# Substitutions in a minibinder directed at Legionella Hbp

The target was the hemin binding protein Hbp from Legionella.

Target sequence: MKFKSLLTTLIASSAISLSAHAIPLHNPLVCPKAQDIKAEGLFMGYHVFMGLYFTVKQSHYNTEHNWLFGIGPIDADNEEEALNKGRALLPKLSGNPVPGKITKNEWGCAYTINQDYLAVAVLADDAPSPLKLKQFFKAQG

Starting binder sequence: SLPILFILYYAYRQGPSAFYRVAEQMLREAANADDDGDENEDEVEDLRYRISFLERVLFPELQ

The two are predicted to dock like this:
Amino acid sequence: MKFKSLLTTLIASSAISLSAHAIPLHNPLVCPKAQDIKAEGLFMGYHVFMGLYFTVKQSHYNTEHNWLFGIGPIDADNEEEALNKGRALLPKLSGNPVPGKITKNEWGCAYTINQDYLAVAVLADDAPSPLKLKQFFKAQG
Amino acid sequence: SLPILFILYYAYRQGPSAFYRVAEQMLREAANADDDGDENEDEVEDLRYRISFLERVLFPELQ
């Protein structure tokens, strides 16, 4: 028996119509591996305010998405000093995070360096490039 | 999102009380930023996600 396993349910009848919703990014995501982030290094320093910077690189890191990875806040007197400090911190990067929401539509991955620094990769498929971000924060001294 | 996360983390370097004081100030400023309440509520909600994201990183024992 059984016709039941066969149901095949071919009954298949119905096309059930599903309403589309506004879609947040809800896909299960895989965070970049810390090894892949360390292998690519950091690209630029970026001024926040006063003597605080952060340092970033944008890459897919062998995942299916583009990520903006950053280390900060970094105390520095200029962008080049901040970048050098971030690069010196990068070899200490560790962790195997799972993605968490940073907004209802945005995901991030938090890594470990030490208690003074946050290291995070933010999903960046639609984010402005680092150069465009500098234009938004041109009030830096 | 990175600048806001780093500013909140800088506040955390001064202690948990400073983290929450700065977070509450940011929420208040977002709620009052302009006259359009609908856009303000989206910005406030996004800030709450950022604060929660950092809470999970900074205070894992409370999760």

All structures and effects on binding described here came from computational prediction, not from laboratory measurement.

Variant 1. The starting binder received Ile7Ala/Tyr10Phe/Tyr49Arg/Leu54Glu. In its first helix, Ile7 had touched target Val48 and Phe49, and Tyr10 target Leu52 and Pro73; in its third, Tyr49 had lain along target residues 101–104, and Leu54 against target Leu118. Upon substitution, the complex was predicted to form far less readily. No reliable placement emerged, perhaps because nonpolar contacts were trimmed or given a charge, and the starting binder remained the working design.

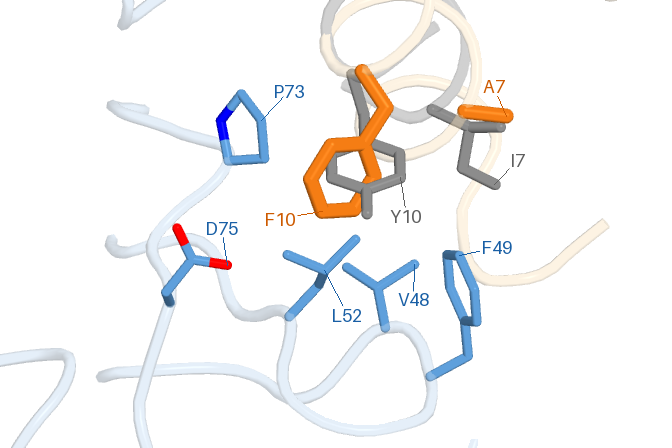
Tyr10Phe and Ile7Ala overlaid on the earlier pose near target Val48, Phe49, Leu52 and Pro73, with old side chains gray, new ones orange and target residues blue. These views use one predicted model apiece and draw its polar contacts as dashes; only those that persist from model to model count as bonds in the text.

Variant 2. Leu27Ile altered a residue in the binder's second helix that had no lasting contact with the target. All told, this variant was predicted to bind more strongly, and it became the working design. Ile27 also stayed off the interface, so the contacts did not explain the gain.

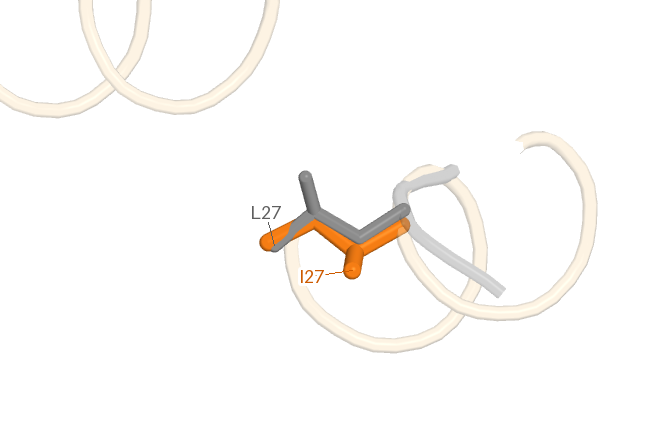
Leu27Ile, with no target residue near enough to be drawn.

Variant 3. Pro3Ile/Glu45Arg/Tyr49Ser/Phe53Leu replaced a proline resting on target Phe54 and Phe137, a glutamate grazing target Lys104, and two aromatic residues flanking target Ile102. With these substitutions, the binder likely ranked far below the working design in affinity. Its position was left uncertain. Lost aromatic surface or an arginine near the target lysine could have contributed.

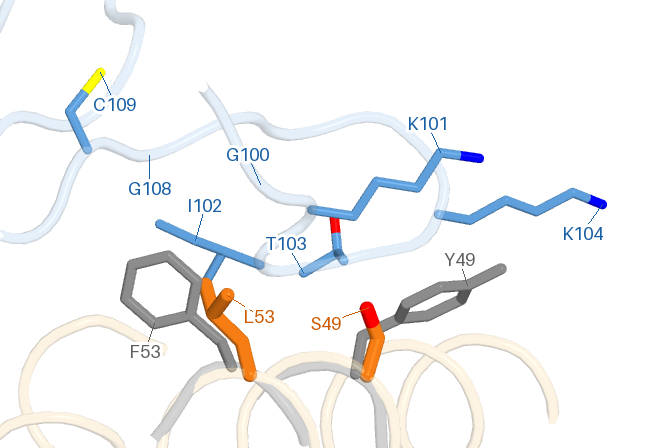
Phe53Leu and Tyr49Ser overlaid on the earlier pose beside target residues 100–104 and Gly108.

Variant 4. Leu5Phe/Tyr9Ala/Tyr10Val/Glu45Tyr was tested next. Leu5 had contacted target Ile102 and Val120, Tyr9 target Pro73 and residues 115–118, and Tyr10 target Leu52 and Pro73, while Glu45 had brushed target Lys104. The combination likely disfavored complex formation to a large degree. No dependable complex was modelled, and the effect could not be traced to any one substitution.

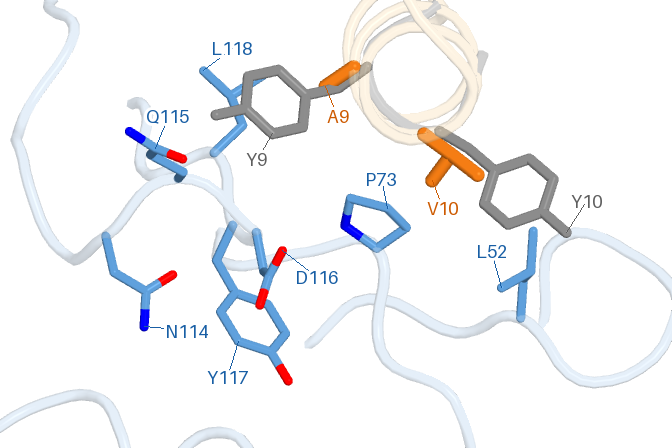
Tyr9Ala and Tyr10Val overlaid on the earlier pose near target Leu52, Pro73 and residues 114–118.

Variant 5. In Ile4Thr/Arg50Gln, Ile4 had lain outside the interface, whereas Arg50 had touched target Ile102 and shared a backbone-to-backbone hydrogen bond with it. Upon substitution, the modelled complex formed more readily, and both changes were carried forward. Gln50 kept these interactions and also reached target Thr103, while binder Arg56 gained a hydrogen bond to the backbone of target Lys101. A neutral side chain may have suited this lysine-flanked segment, although Thr4, which made no regular contact, could also have contributed.

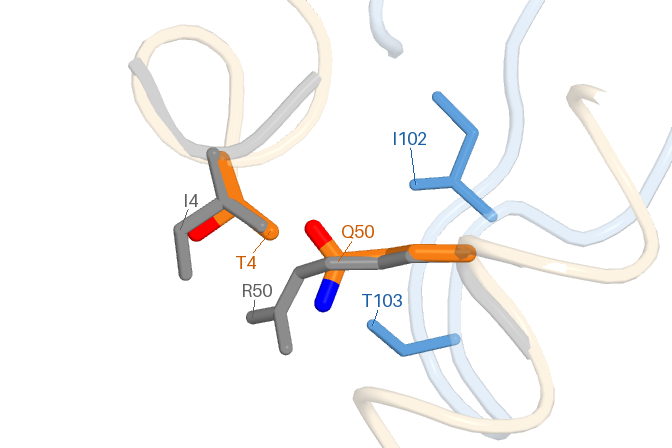
Arg50Gln and Ile4Thr with target Ile102 and Thr103, the old binder overlaid on the new pose.

Variant 6. Glu39Leu/Glu45Leu removed two charges from the third helix. Glu39 had no stable partner on the target, but Glu45 now formed a salt bridge with target Lys104. All told, the variant was expected to bind much more weakly. Leu45 only skimmed the lysine, Leu39 remained unengaged, the binder shifted, and its Ser1 lost a hydrogen bond to target Glu106. Loss of the charge pair was a plausible but unisolated cause.

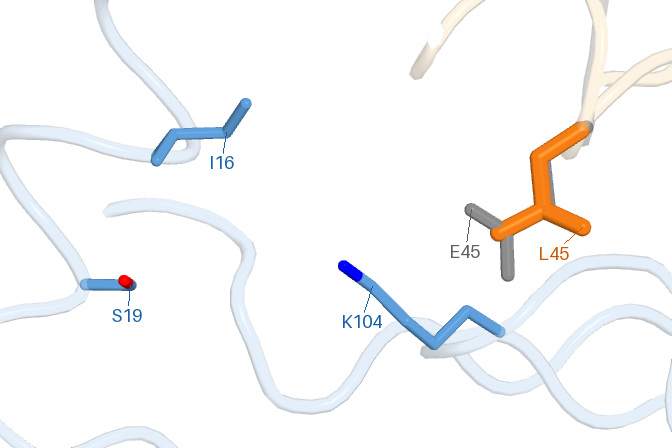
Glu45Leu with target Lys104, Ile16 and Ser19.

Variant 7. Ser17Glu changed a second-helix residue that did not engage the target. With it, the binder likely ranked alongside the working design in affinity, and the change was not kept. The binder moved on the target, but Glu17 found no lasting partner.

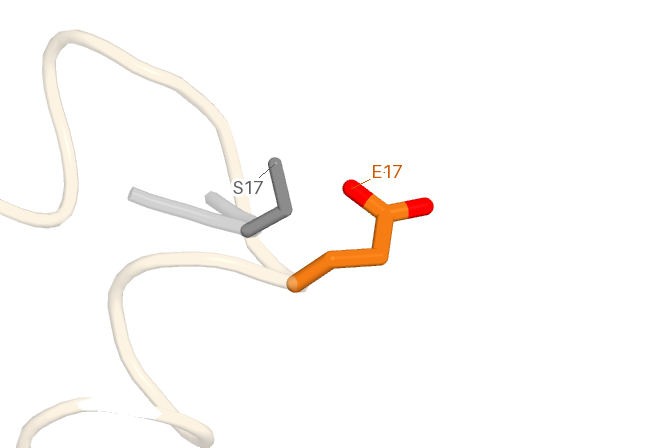
Ser17Glu, with no target residue within drawing range.

Variant 8. Pro3Lys/Gly37Ile/Gln50Glu/Leu54Ala affected the contacts of Pro3 with target Phe54 and Phe137, Gln50 with target Ile102 and Thr103, and Leu54 with target Leu118; Gly37 had none. This set likely disfavored complex formation strongly. The binder could not be placed with confidence. A lysine facing aromatic rings and a shortened side chain at position 54 were both possible liabilities.

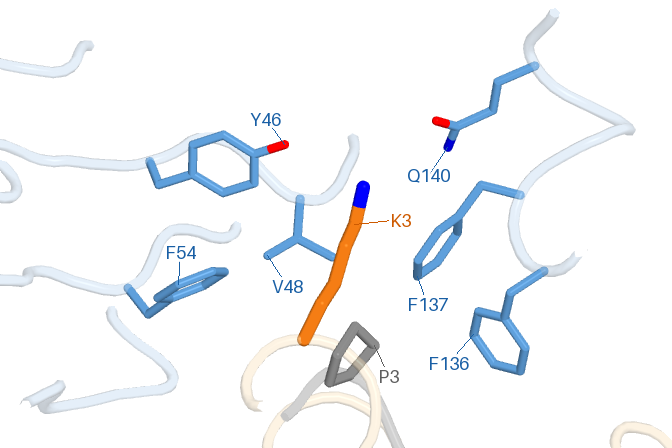
Pro3Lys with target Val48, Phe54, Phe136 and Phe137.

Variant 9. Asp35Gly altered a binder loop residue without persistent target contacts. Upon substitution, the complex was predicted to form about as readily, and the working design was unchanged. Gly35 likewise made no contact. Binder Arg56 lost its hydrogen bond to target Lys101, suggesting that this bond mattered little.

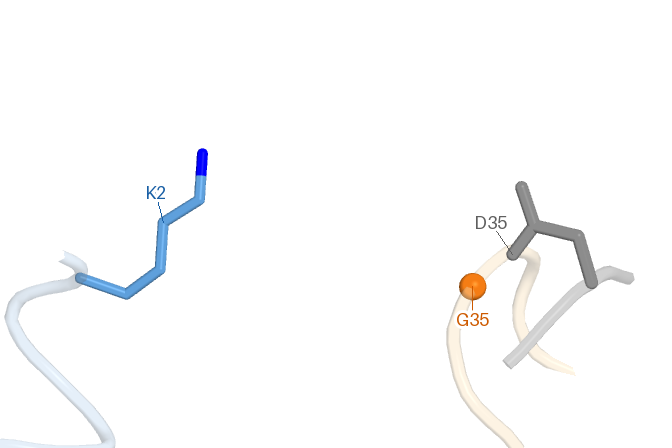
Asp35Gly with target Lys2.

Variant 10. Pro3Phe/Ile7Trp/Arg13Val/Asp46Thr replaced four interface residues. Pro3 had met target Phe54 and Phe137, Ile7 target Val48, and Asp46 target Thr103; Arg13 had touched target Pro73 and paired with target Asp75. All told, predicted binding was far weaker. No trustworthy arrangement was found. Two bulky rings may have crowded the nonpolar patch, and valine could not have sustained the salt bridge.

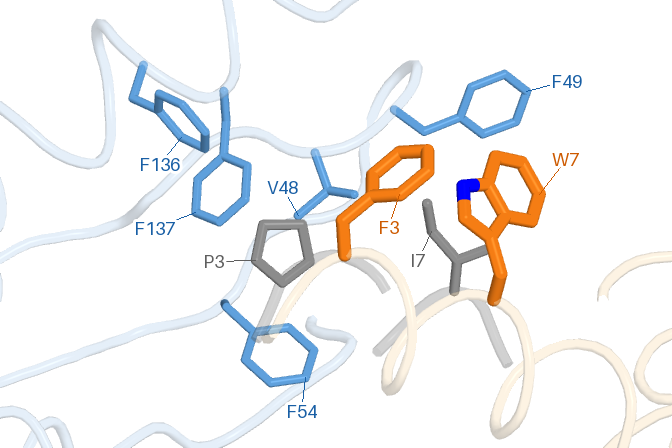
Pro3Phe and Ile7Trp with target Val48, Phe49, Phe54 and Phe137.

Variant 11. Phe6Gln/Glu45Leu/Tyr49Leu/Phe53Met removed three rings and the salt bridge to target Lys104. Phe6 had nestled among target Phe54, residues 70–72 and Leu118; Tyr49 had covered target Lys101, Thr103 and Lys104; and Phe53 had met target Gly100, Ile102, Gly108 and Val120. The resulting binder likely ranked far below the working design in affinity. Its placement was unresolved. Glycines leave shallow surfaces that flat rings cover well, and flexible replacements may have fitted these poorly.

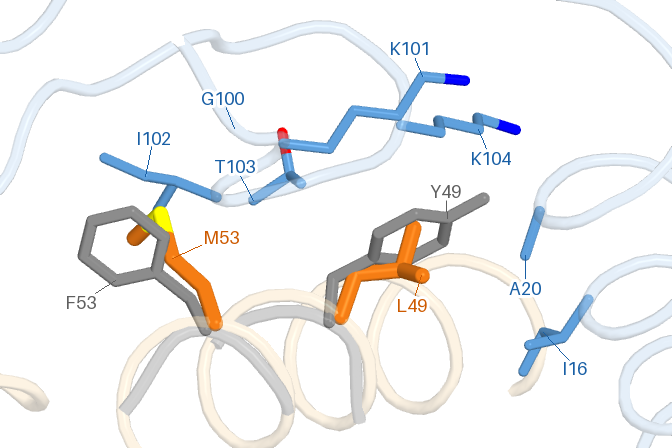
Phe53Met and Tyr49Leu overlaid on the earlier pose beside target residues 100–104.

Variant 12. Pro3Asn/Gly37Ile/Glu45Ile/Gln50Leu changed the noncontacting Gly37 and the partners of target Phe54 and Phe137 (Pro3), Lys104 (Glu45), and Ile102 and Thr103 (Gln50). Together, these likely disfavored complex formation considerably. No binding geometry could be trusted. A polar amide against phenylalanines and a nonpolar group beside lysine were candidate causes.

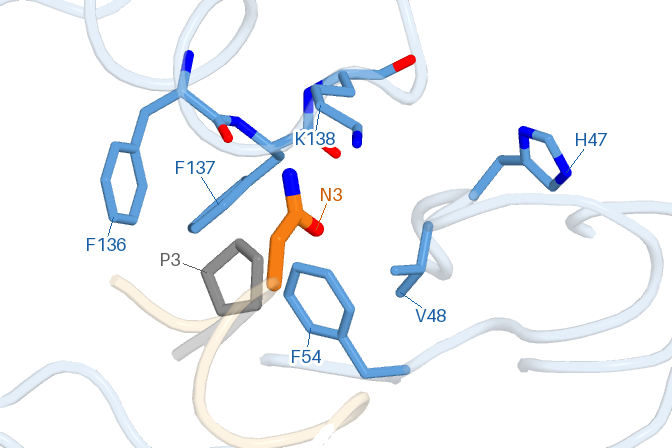
Pro3Asn overlaid on the earlier pose near target Val48, Phe54 and Phe137.

Variant 13. Asp42Glu lengthened an acidic third-helix residue that had paired with target Lys104 in the starting binder but no longer did so. Upon substitution, the modelled complex formed about as readily, and the change was not adopted. The extra methylene brought no stable contact.

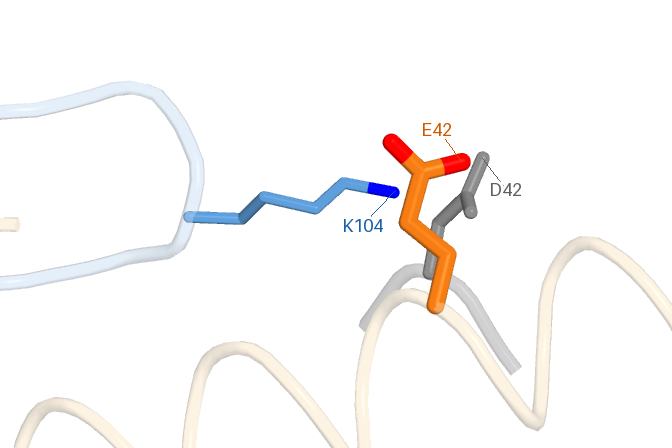
Asp42Glu with target Lys104.

Variant 14. In Tyr9Ala/Arg28Glu/Asp42Glu/Glu43Ala, only Tyr9 had engaged the target, touching its Pro73 and residues 115–118 and hydrogen bonding to its Gln115 backbone. All told, the variant was predicted to bind more strongly, and it became the working design. Ala9 retained only target Pro73 and Leu118, and the other three positions stayed clear. The binder shifted: its Ser1 backbone hydrogen bonded to target Gln140, its Val57 reached target Ala110, and its Phe53 left target Gly108. The smaller residue may have allowed this reseating, but its effect was not isolated.

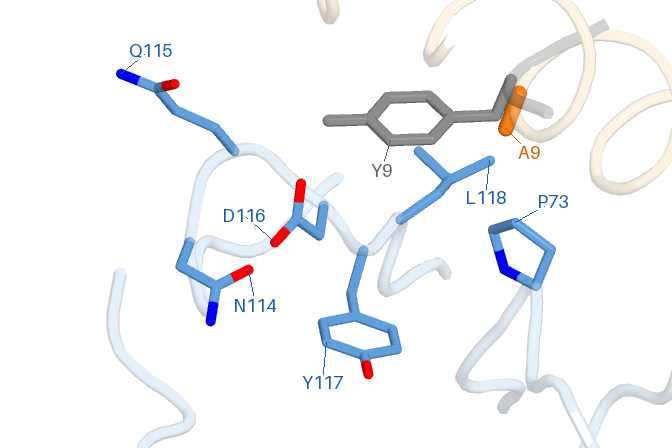
Tyr9Ala with target Pro73 and residues 114–118.

Variant 15. Pro3Leu/Ala9Phe/Gln50Glu/Leu62Asp followed. Pro3 had rested on target Phe54 and Phe137, Ala9 on target Pro73 and Leu118, and Gln50 on target Ile102 and Thr103; Leu62 had been free. With these substitutions, the binder likely ranked far below the working design in affinity. Phe9 added target Asp116 and Tyr117, but Leu3 traded target Phe137 for Val48, and Glu50 lay near the like-charged target Glu106. Binder Ser1 and Leu2 lost target Gln140 and Phe137, respectively, while gaining other contacts. Charge repulsion and a rearranged N-terminus may have outweighed the additions.

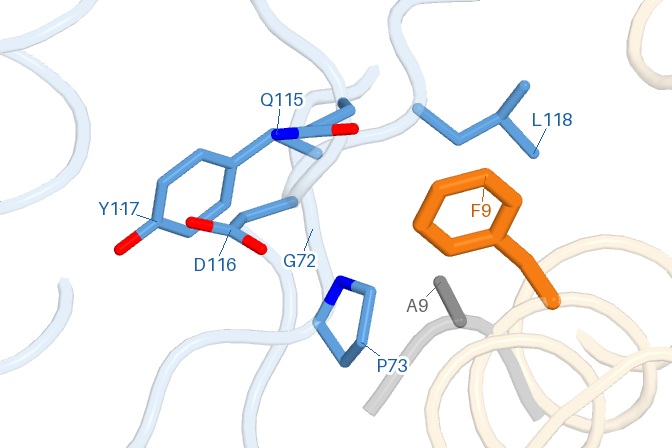
Ala9Phe with target Gly72, Pro73 and residues 115–118.

Variant 16. Leu2Glu/Asp46Glu replaced a leucine lodged among target Phe54, Val122 and Phe137 and an aspartate touching target Thr103. The pair likely disfavored complex formation strongly. No credible complex resulted. Burying a carboxylate at position 2 seemed the likelier cause, although neither change was tested alone.

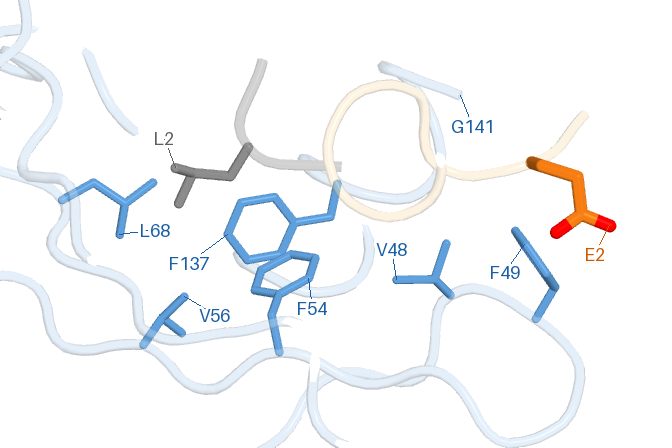
Leu2Glu overlaid on the earlier pose near target Phe54, Val56, Leu68 and Phe137.

Variant 17. Pro3Gly removed the ring that lay against target Phe54 and Phe137. Upon this single substitution, the complex was predicted to form far less readily. Gly3 scarcely reached target Phe54. Binder Ser1 lost its bond to target Gln140 and Ala9 its contact with target Pro73, although Phe53 gained target Ala110. Proline probably supplied both a compact nonpolar surface and a rigid start to the helix.

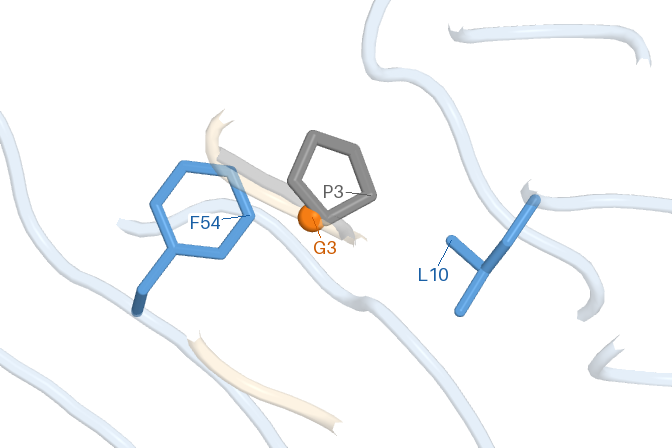
Pro3Gly with target Phe54 and Leu10, the old binder overlaid on the new pose.

Variant 18. Tyr10Glu replaced the ring lying on target Leu52 and Pro73. All told, the variant was expected to bind much more weakly. Glu10 kept both contacts but sat close to target Asp75; the binder shifted, and its Ser1 lost the bond to target Gln140. Repulsion between carboxylates and poorer cover of the nonpolar surface were the probable reasons.

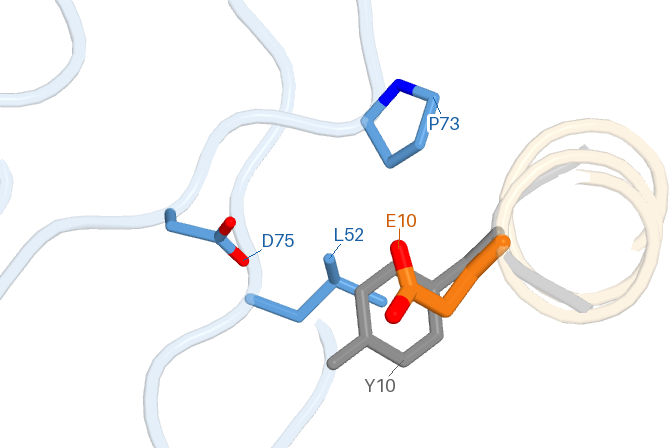
Tyr10Glu with target Leu52, Pro73 and Asp75.

Variant 19. Gln25Glu added a charge at a second-helix position away from the interface. With it, the binder likely ranked alongside the working design in affinity, and the change was not retained. Glu25 also made no regular target contact, consistent with its lack of effect.

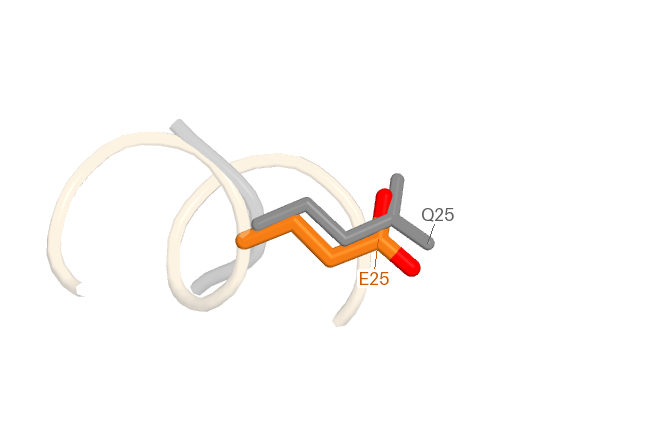
Gln25Glu, with no target residue close enough to appear.

The best design overall was variant 14, which carried Ile4Thr/Tyr9Ala/Leu27Ile/Arg28Glu/Asp42Glu/Glu43Ala/Arg50Gln. Its interface was modelled with confidence, and its predicted binding was far stronger than that of the starting binder.

Final binder sequence: SLPTLFILAYAYRQGPSAFYRVAEQMIEEAANADDDGDENEEAVEDLRYQISFLERVLFPELQ

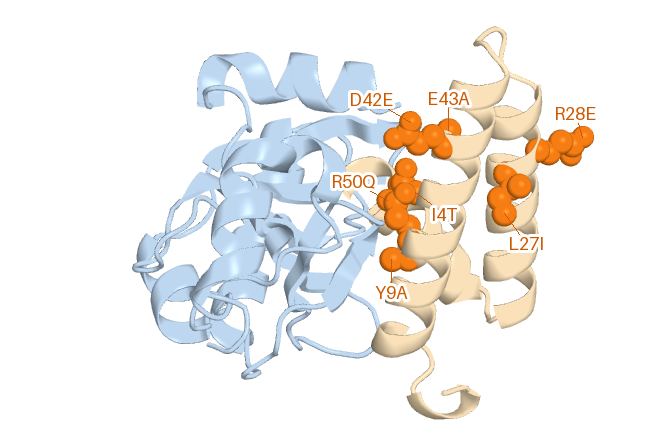
The final complex, with the target pale blue, the binder pale orange and side chains differing from the start shown as orange spheres.

The predictions favored a largely nonpolar interface carried by the binder's first and third helices. In the first, Leu2 and a compact, rigid Pro3 met target Phe54 and Phe137, Phe6 covered target residues 70–72, and Ile7 met target Val48 and Phe49. An uncharged ring at position 10 suited target Leu52 and Pro73, Arg13 paired with target Asp75, and alanine sufficed at position 9. In the third, aromatic Tyr49 and Phe53 and neutral Gln50 lined target residues 102–104, with Leu54 and Val57 against target Leu118 and Ala110. Glu45 appeared worth keeping, although its salt bridge did not persist in the final model.

The predictions disfavored replacing Pro3, placing acids near target Asp75 or Glu106, and putting charges into the nonpolar patches. Only Pro3 and Tyr10 were probed singly among these interface positions, so the other preferences rested on modelled contacts and combined substitutions.